Editing an antibody against a streptococcal phage-related protein

The target was a phage-related protein from Streptococcus: MHTIYFYKDKHGNQPVLDYMKELASLNSKDSRIKLNKLNDYIELLSQQGTRAGEPYIKHLEAEIWELRPLRDRILFVAWIDGSFVLLHHFVKKTQKTPRREIEKAKRELQDLKERGLKDEE

The starting antibody Fv, numbered sequentially along each chain (H: heavy, L: light, target residues unprefixed), was: VH: QVELVQSGAEVKKPGESLKISCKGSGYNFIFYQIGWVRQAPGKGLEWMGIIWTQDSDTRYSPSFQGQVTISADKSISTAYLQWSSLKASDTAMYYCARPLNIATASVLDYWGQGTLVTVSS VL: DIALTQPASVSGSPGQSITISCTGTSSDVGYLYLVSWYQQHPGKAPKLMIYEVSKRPSGVSNRFSGSKSGNTASLTISGLQAEDEADYYCSSSADSLTSVVFGGGTKLTVL

A model of the two together, with the target as the first chain:
Amino acid sequence: MHTIYFYKDKHGNQPVLDYMKELASLNSKDSRIKLNKLNDYIELLSQQGTRAGEPYIKHLEAEIWELRPLRDRILFVAWIDGSFVLLHHFVKKTQKTPRREIEKAKRELQDLKERGLKDEE
Amino acid sequence: QVELVQSGAEVKKPGESLKISCKGSGYNFIFYQIGWVRQAPGKGLEWMGIIWTQDSDTRYSPSFQGQVTISADKSISTAYLQWSSLKASDTAMYYCARPLNIATASVLDYWGQGTLVTVSS
Amino acid sequence: DIALTQPASVSGSPGQSITISCTGTSSDVGYLYLVSWYQQHPGKAPKLMIYEVSKRPSGVSNRFSGSKSGNTASLTISGLQAEDEADYYCSSSADSLTSVVFGGGTKLTVL
């Protein structure tokens, strides 16, 4: 089993965890479906790592990977001791992952490398 | 094999403080909420609140807001329920529980064995 | 105001089928599709028997089934056995997926 962490930026924002809390704050059919799929795919990553492969997980470039639950995309990286860090989410609008999302993930990874998995702002 | 192990029974006097614990094992602790449920002697189940174990974001039932403190120490996979000043009416069995998944908090699949708290003069 | 109403008690003889109801207020109807049922024997933690109205967890007998109609969910126990004597609680989400409401509980007696 691989440990999964949520990225926390220097301002205290947790892009993936905050999204999951937003979905959980609603009680609609749509929010339940999205949250269930997020949970299922993150558990799959924890159990199988990147070996789960497509259609669940896709390598994008360099260190950046993508979870693919429904129309949501979660960008993540492998981390220390076989762990993974979930960086941020976006909603798929095109067949290709937008360049800006990949570049954002690279900036998040750089911040992670500089600060580690700290709970501070 | 998900397991929740609670601290032992407590006998206290009114006005005393108390902190009881719930240790989770066999799963990715920081991914799941931990909920607390009260059951007064001969009474039904009462929802107290939950904590997001990654960042200690805590949500209370209105009946328990300001009456107890829910907390967690993710470094030891442990959640806590705490009173600063016990009352006789706090006499009850207290359960911790983990949801089946994050999307269905009302689906409590794993339960601790319970901690009996007795508050009497 | 969100509430789940259960009968205080039900009884049956071994081999019979019994049904326990769980009725929400009109404000609860929209999320009764997340109804769960718990069995609790004296001195024990509750055990999840049914979730999402009708799904059974692994290890729960197919004698336990769930359904709903309108704002009422039902737990049905067929082939009643002595060990089914316990308290049964329904639950649902309230105004969010992290808010929980329990019914008042139903004591099942096996005669």

Every structure and binding outcome described here was predicted by computer, and none was measured.

The first mutant combined H:A103I in CDR-H3 with L:L97V in CDR-L3, and its predicted binding was much weaker. H:A103 had rested against L35, while L:L97 had touched A24 and R32 and shared a backbone hydrogen bond with A24. Beta-branched side chains may fit poorly here, but the mutant could not be placed reliably. The starting design remained the baseline.

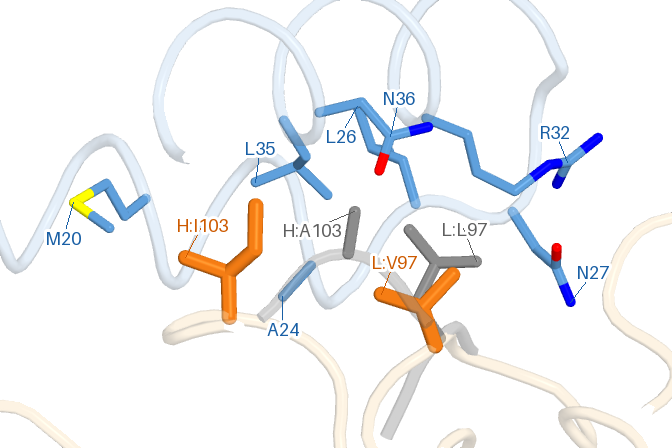
L:L97V and H:A103I near A24, R32 and L35, with old side chains gray, new ones orange and target residues blue. Here and below, any dashes link polar atoms that lie close in one sampled model; the text goes by what most predictions agree on, which may be fewer bonds.

Next came H:I30T in CDR-H1, with L:G30R and L:Y33D in CDR-L1. Predicted binding was stronger. L:R30 hydrogen-bonded to the N27 backbone, where glycine had made no lasting contact, and L:D33 replaced tyrosine's packing against R32 with a salt bridge. H:T30 gave up contact with Y5 and only grazed I4 and F6. The new polar contacts plausibly helped, though no edit was tested alone. This mutant became the baseline.

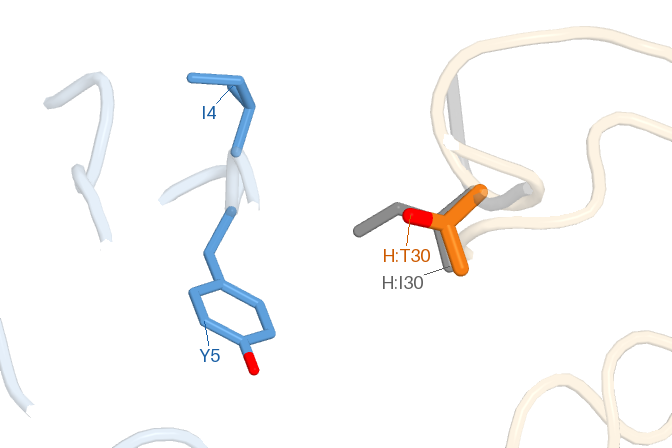
H:I30T beside target I4 and Y5.

H:Q54Y and H:D55E in CDR-H2, together with L:S96R in CDR-L3, made predicted binding much weaker. H:Y54 added a hydrogen bond to the F6 backbone, H:E55 kept the bonds to Q14 and K21, and L:R96 reached beyond S25 to L26 and N27. However, the L:D33 salt bridge, the L:L97 backbone bond and H:N101's packing against N39 disappeared, suggesting that the larger residues unsettled the wider interface.

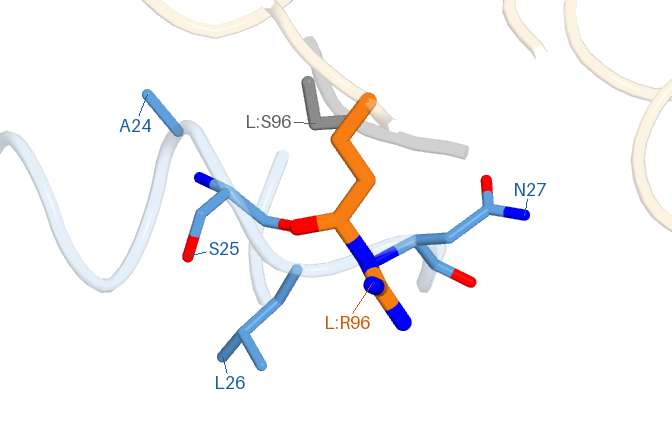
L:S96R alongside target S25, L26 and N27.

With H:Y27I in CDR-H1 and H:I102P in CDR-H3, predicted binding was far weaker. H:27 remained marginal, brushing T3 instead of M1. Proline at H:102 kept M20 but traded N39 for F6, and may have distorted the loop. Elsewhere, H:N28 lost its hydrogen bond to S46, and H:D55 came close to the similarly charged D18.

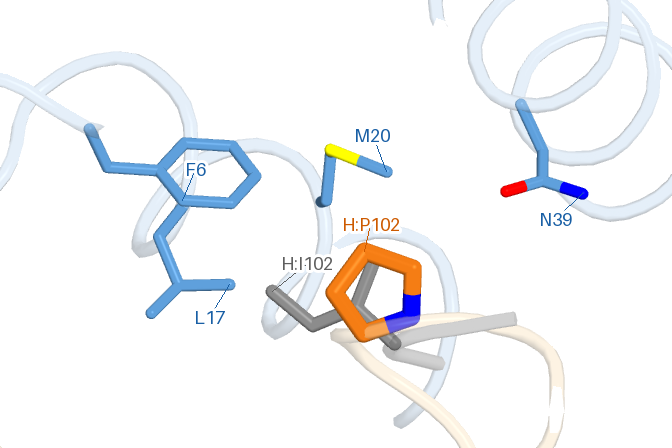
H:I102P near F6, M20 and N39, with the old binder overlaid on the new pose.

Another mutant carried H:W52Q in CDR-H2, L:L34Y in CDR-L1 and L:T98V in CDR-L3, and was predicted to bind much more weakly. The broad H:W52 ring had covered L17, K21 and A24, whereas glutamine reached only L17. L:V98 lost a faint contact with A24. L:Y34 gained a hydrogen bond to N27, apparently too little to offset the reduced packing and the loss of the L:D33 salt bridge.

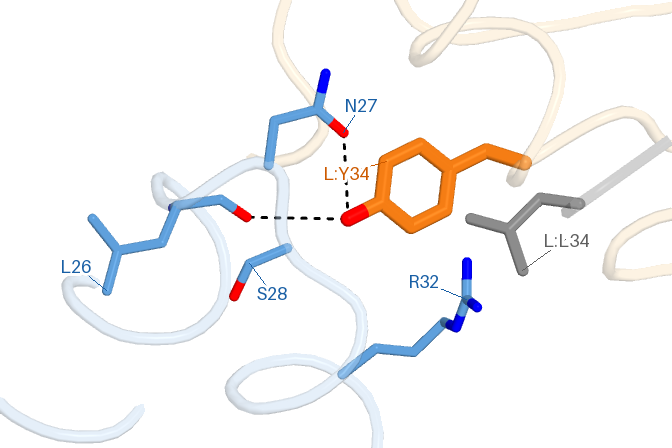
L:L34Y near target N27 and R32.

Pairing H:Q54Y with H:D55I gave much weaker predicted binding. Tyrosine again bonded to the F6 backbone. Isoleucine lay against L17 and K21 but could not reproduce aspartate's hydrogen bond to Q14 or salt bridge with K21, a likely cost. The light chain also lost contacts with S25 and N27.

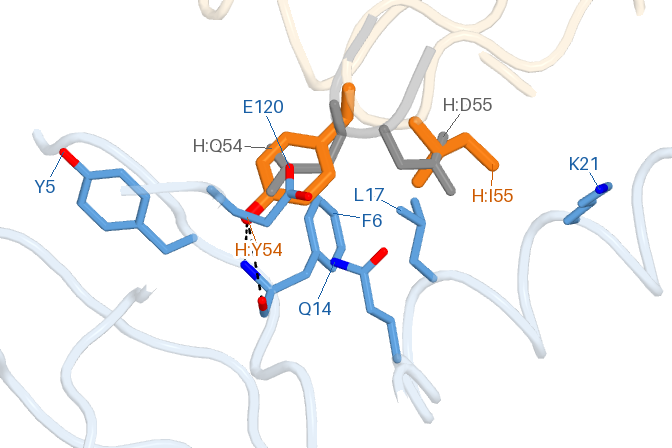
H:Q54Y and H:D55I among F6, Q14, L17 and K21.

H:Y27M and H:N28F in CDR-H1 were tried with H:N101S in CDR-H3. Predicted binding weakened sharply. H:F28 still touched S46 but lacked asparagine's hydrogen bond to it, the short H:S101 let go of N36 and N39, and H:M27 found no stable partner. The bond from H:Y32 to E43 also vanished, so lost polar contacts may explain the result.

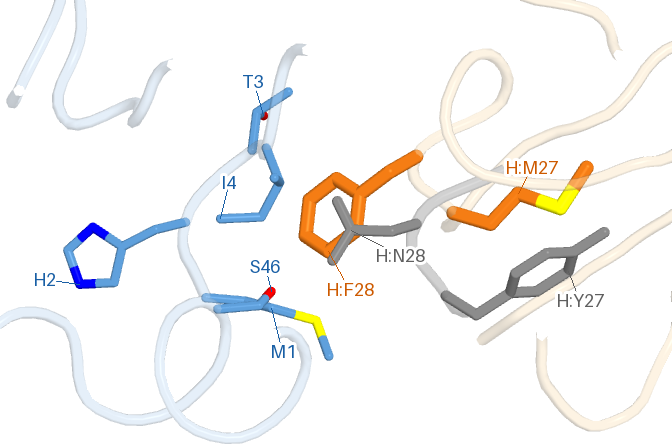
H:N28F and H:Y27M near target M1 and S46.

H:F31L in CDR-H1 and H:Q54W in CDR-H2 together made predicted binding stronger. The smaller H:L31 kept F6 and I42, released M20 and N39, and picked up I4. H:W54 retained glutamine's contacts with F6 and L17, extended to Y5, and hydrogen-bonded to Q14 and the F6 backbone. The pair appeared to fit the hydrophobic strand from I4 to F6 more closely, and both edits joined the baseline.

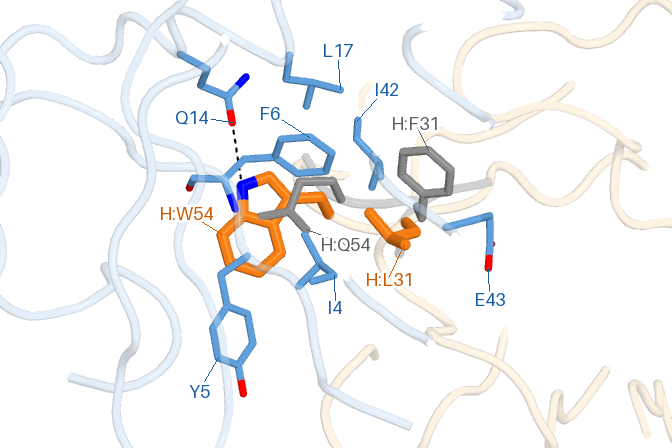
H:F31L and H:Q54W with target I4, Y5, F6, Q14 and L17.

Predicted binding for L:S93D with L:S96D, both in CDR-L3, was weaker. L:S93 had skimmed N27 and L:S96 had sat against S25, but neither aspartate held a contact. Carboxylates are costly to pull out of water, which may make them a poor match for these uncharged loop residues.

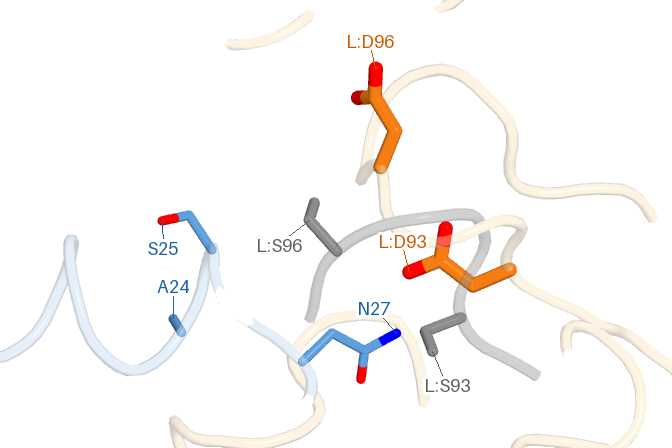
L:S96D and L:S93D near A24, S25 and N27.

The CDR-H2 mutant with H:D55L and H:D57P had far weaker predicted binding. Both aspartates had formed salt bridges with K21, and H:D55 had also bonded to Q14. Removing those charges is a plausible cause, although no dependable pose emerged to show the new contacts.

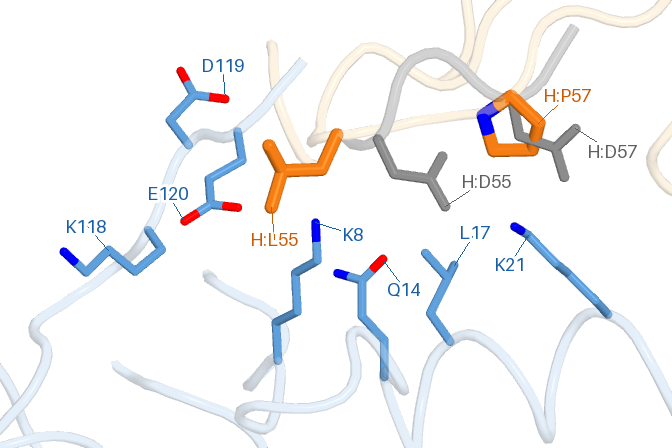
H:D55L and H:D57P near target Q14 and K21.

When H:N28L accompanied H:D55L, predicted binding was again much weaker. H:L28 touched I4 in place of hydrogen bonds to S46 and the H2 backbone. H:L55 leaned on L17 and K21 without aspartate's polar bonds, and H:L31 lost I4 and F6. Hydrophobic contact seemed a poor substitute for directional bonds that may hold these loops in place.

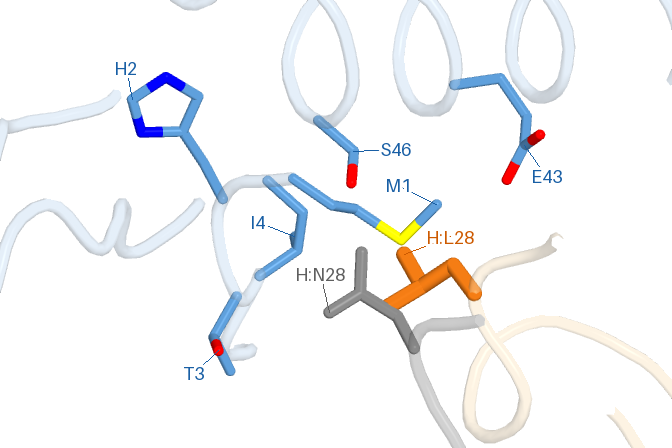
H:N28L beside H2, I4 and S46.

Combining H:N28M with L:L34Y left predicted binding far weaker. Methionine, like leucine, touched I4 and forfeited asparagine's hydrogen bonds, while L:Y34 simply kept the contact with R32. The antibody shifted on the target, and H:L31 lost I4 and F6 while H:W54 lost its bond to the F6 backbone.

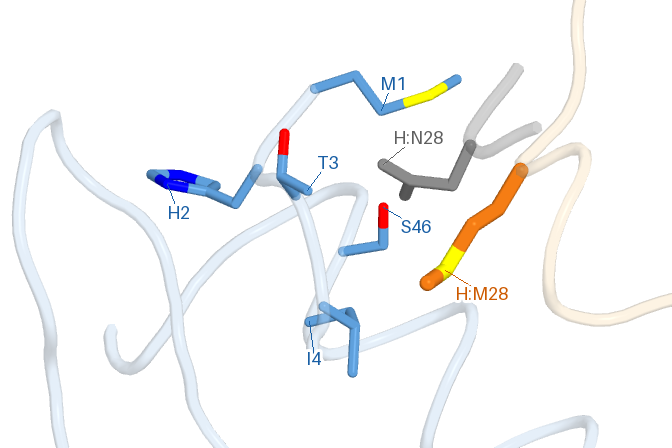
H:N28M with target H2, I4 and S46.

H:Q33G in CDR-H1, with H:P99S and H:A103V in CDR-H3, weakened predicted binding. Valine added K21 to alanine's contacts with M20 and L35. Neither H:33 nor H:99 engaged the target steadily before or after, but H:W52 lost L17 and K21, and H:W54 lost Y5. The edits may have altered how the loops supported these tryptophans.

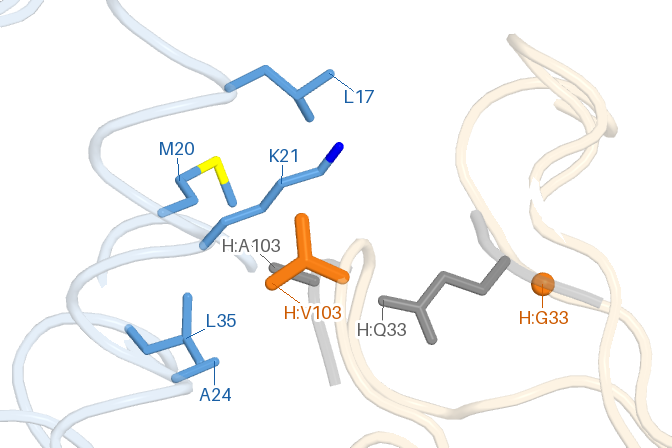
H:A103V and H:Q33G near M20, K21 and L35.

A mutant with H:Y32N in CDR-H1 and H:A103W was also predicted to bind more weakly. Tryptophan left M20 to lie along L35, N36 and N39, bonding to the L35 backbone. The shorter H:N32 lost tyrosine's packing and hydrogen bond with E43. Either that loss or the bulk at H:103 could have been responsible.

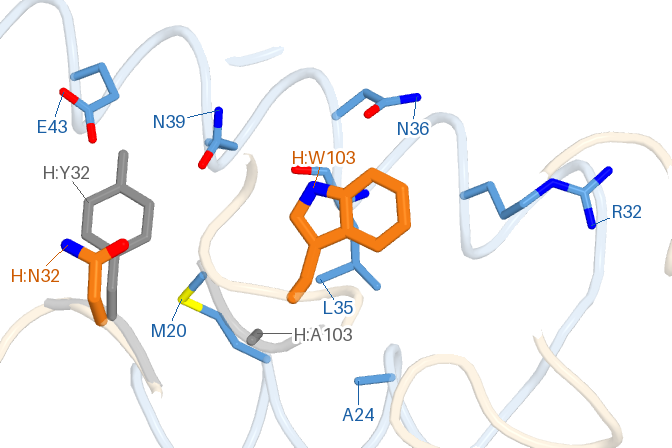
H:A103W and H:Y32N near L35, N36, N39 and E43.

With H:N101V in CDR-H3 and L:L97N in CDR-L3, predicted binding grew stronger. H:V101 gave up hydrogen bonds to N36 and N39 and nestled against L35 and N39. L:N97 released N27 and R32 but hydrogen-bonded to the backbones of both A24 and L26. Valine may suit the helix surface, and an amide the available backbone. Elsewhere, H:N28 gained a bond to the I4 backbone and H:W54 reached L117, although the L:D33 salt bridge was lost. Both edits entered the baseline.

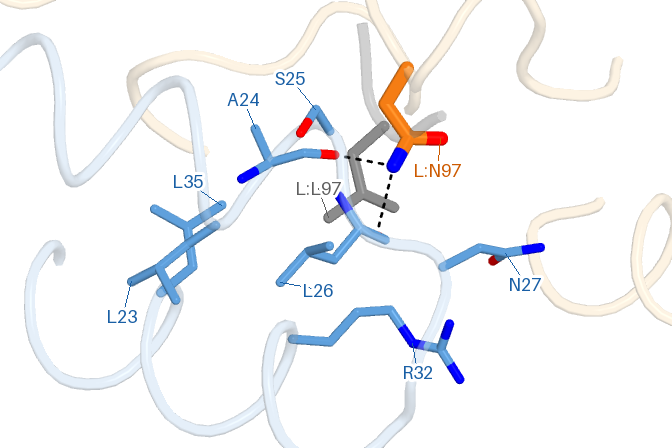
L:L97N beside A24, L26, N27 and R32.

H:N28Y together with H:D55N produced much weaker predicted binding. The edits removed the small amide that bonded to H2, I4 and S46, and a charge that paired with K21. Both losses could have mattered, but the modelled complex was too uncertain to interpret.

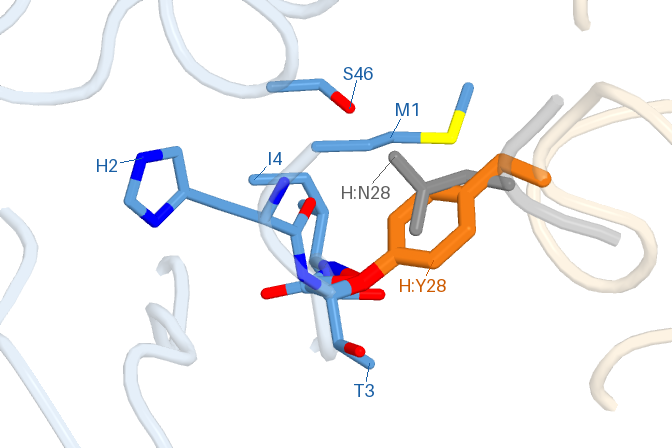
H:N28Y near H2, T3, I4 and S46.

The best design carried H:I30T, H:F31L, H:Q54W, H:N101V, L:G30R, L:Y33D and L:L97N, and its predicted binding was much stronger than that of the starting antibody. Its sequence was: VH: QVELVQSGAEVKKPGESLKISCKGSGYNFTLYQIGWVRQAPGKGLEWMGIIWTWDSDTRYSPSFQGQVTISADKSISTAYLQWSSLKASDTAMYYCARPLVIATASVLDYWGQGTLVTVSS VL: DIALTQPASVSGSPGQSITISCTGTSSDVRYLDLVSWYQQHPGKAPKLMIYEVSKRPSGVSNRFSGSKSGNTASLTISGLQAEDEADYYCSSSADSNTSVVFGGGTKLTVL

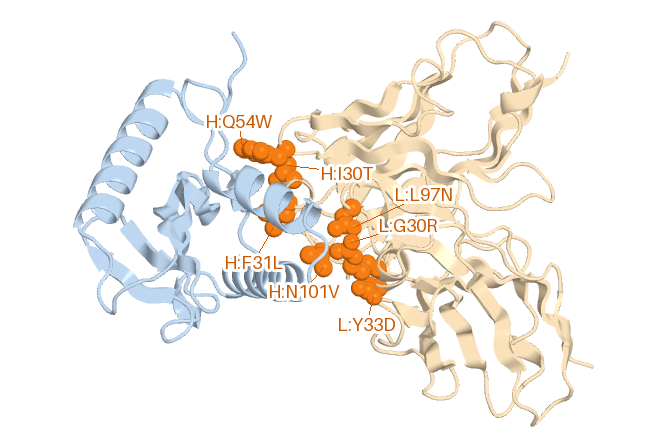
The whole final complex, with the target pale blue, the binder pale orange and side chains that differ from the start as orange spheres.

For this target, the predictions favored hydrophobic packing surrounded by well-placed polar groups. Leucine at H:31 and tryptophan at H:54 covered the strand around F6, while H:V101, H:I102 and a small H:A103 met the helical surface of M20, L35, N39 and I42. Around them, the preferred residues were asparagine at H:28 for S46 and the N-terminal backbone, tyrosine at H:32 for E43, and tryptophan at H:52 with aspartates at H:55 and H:57 for K21. Small, neutral polar residues at L:96 and L:97 suited A24 to L26, and leucine at L:34 met R32, where a salt bridge appeared dispensable.

The predictions disfavored mutants that replaced H:N28 or H:D55, enlarged H:A103, shrank H:Y32 or H:W52, or introduced proline at H:102, tyrosine at L:34 or a charge at L:96. Because edits always came in groups, each preference is an inference, best supported where different substitutions agreed, as at H:28, H:55 and H:103.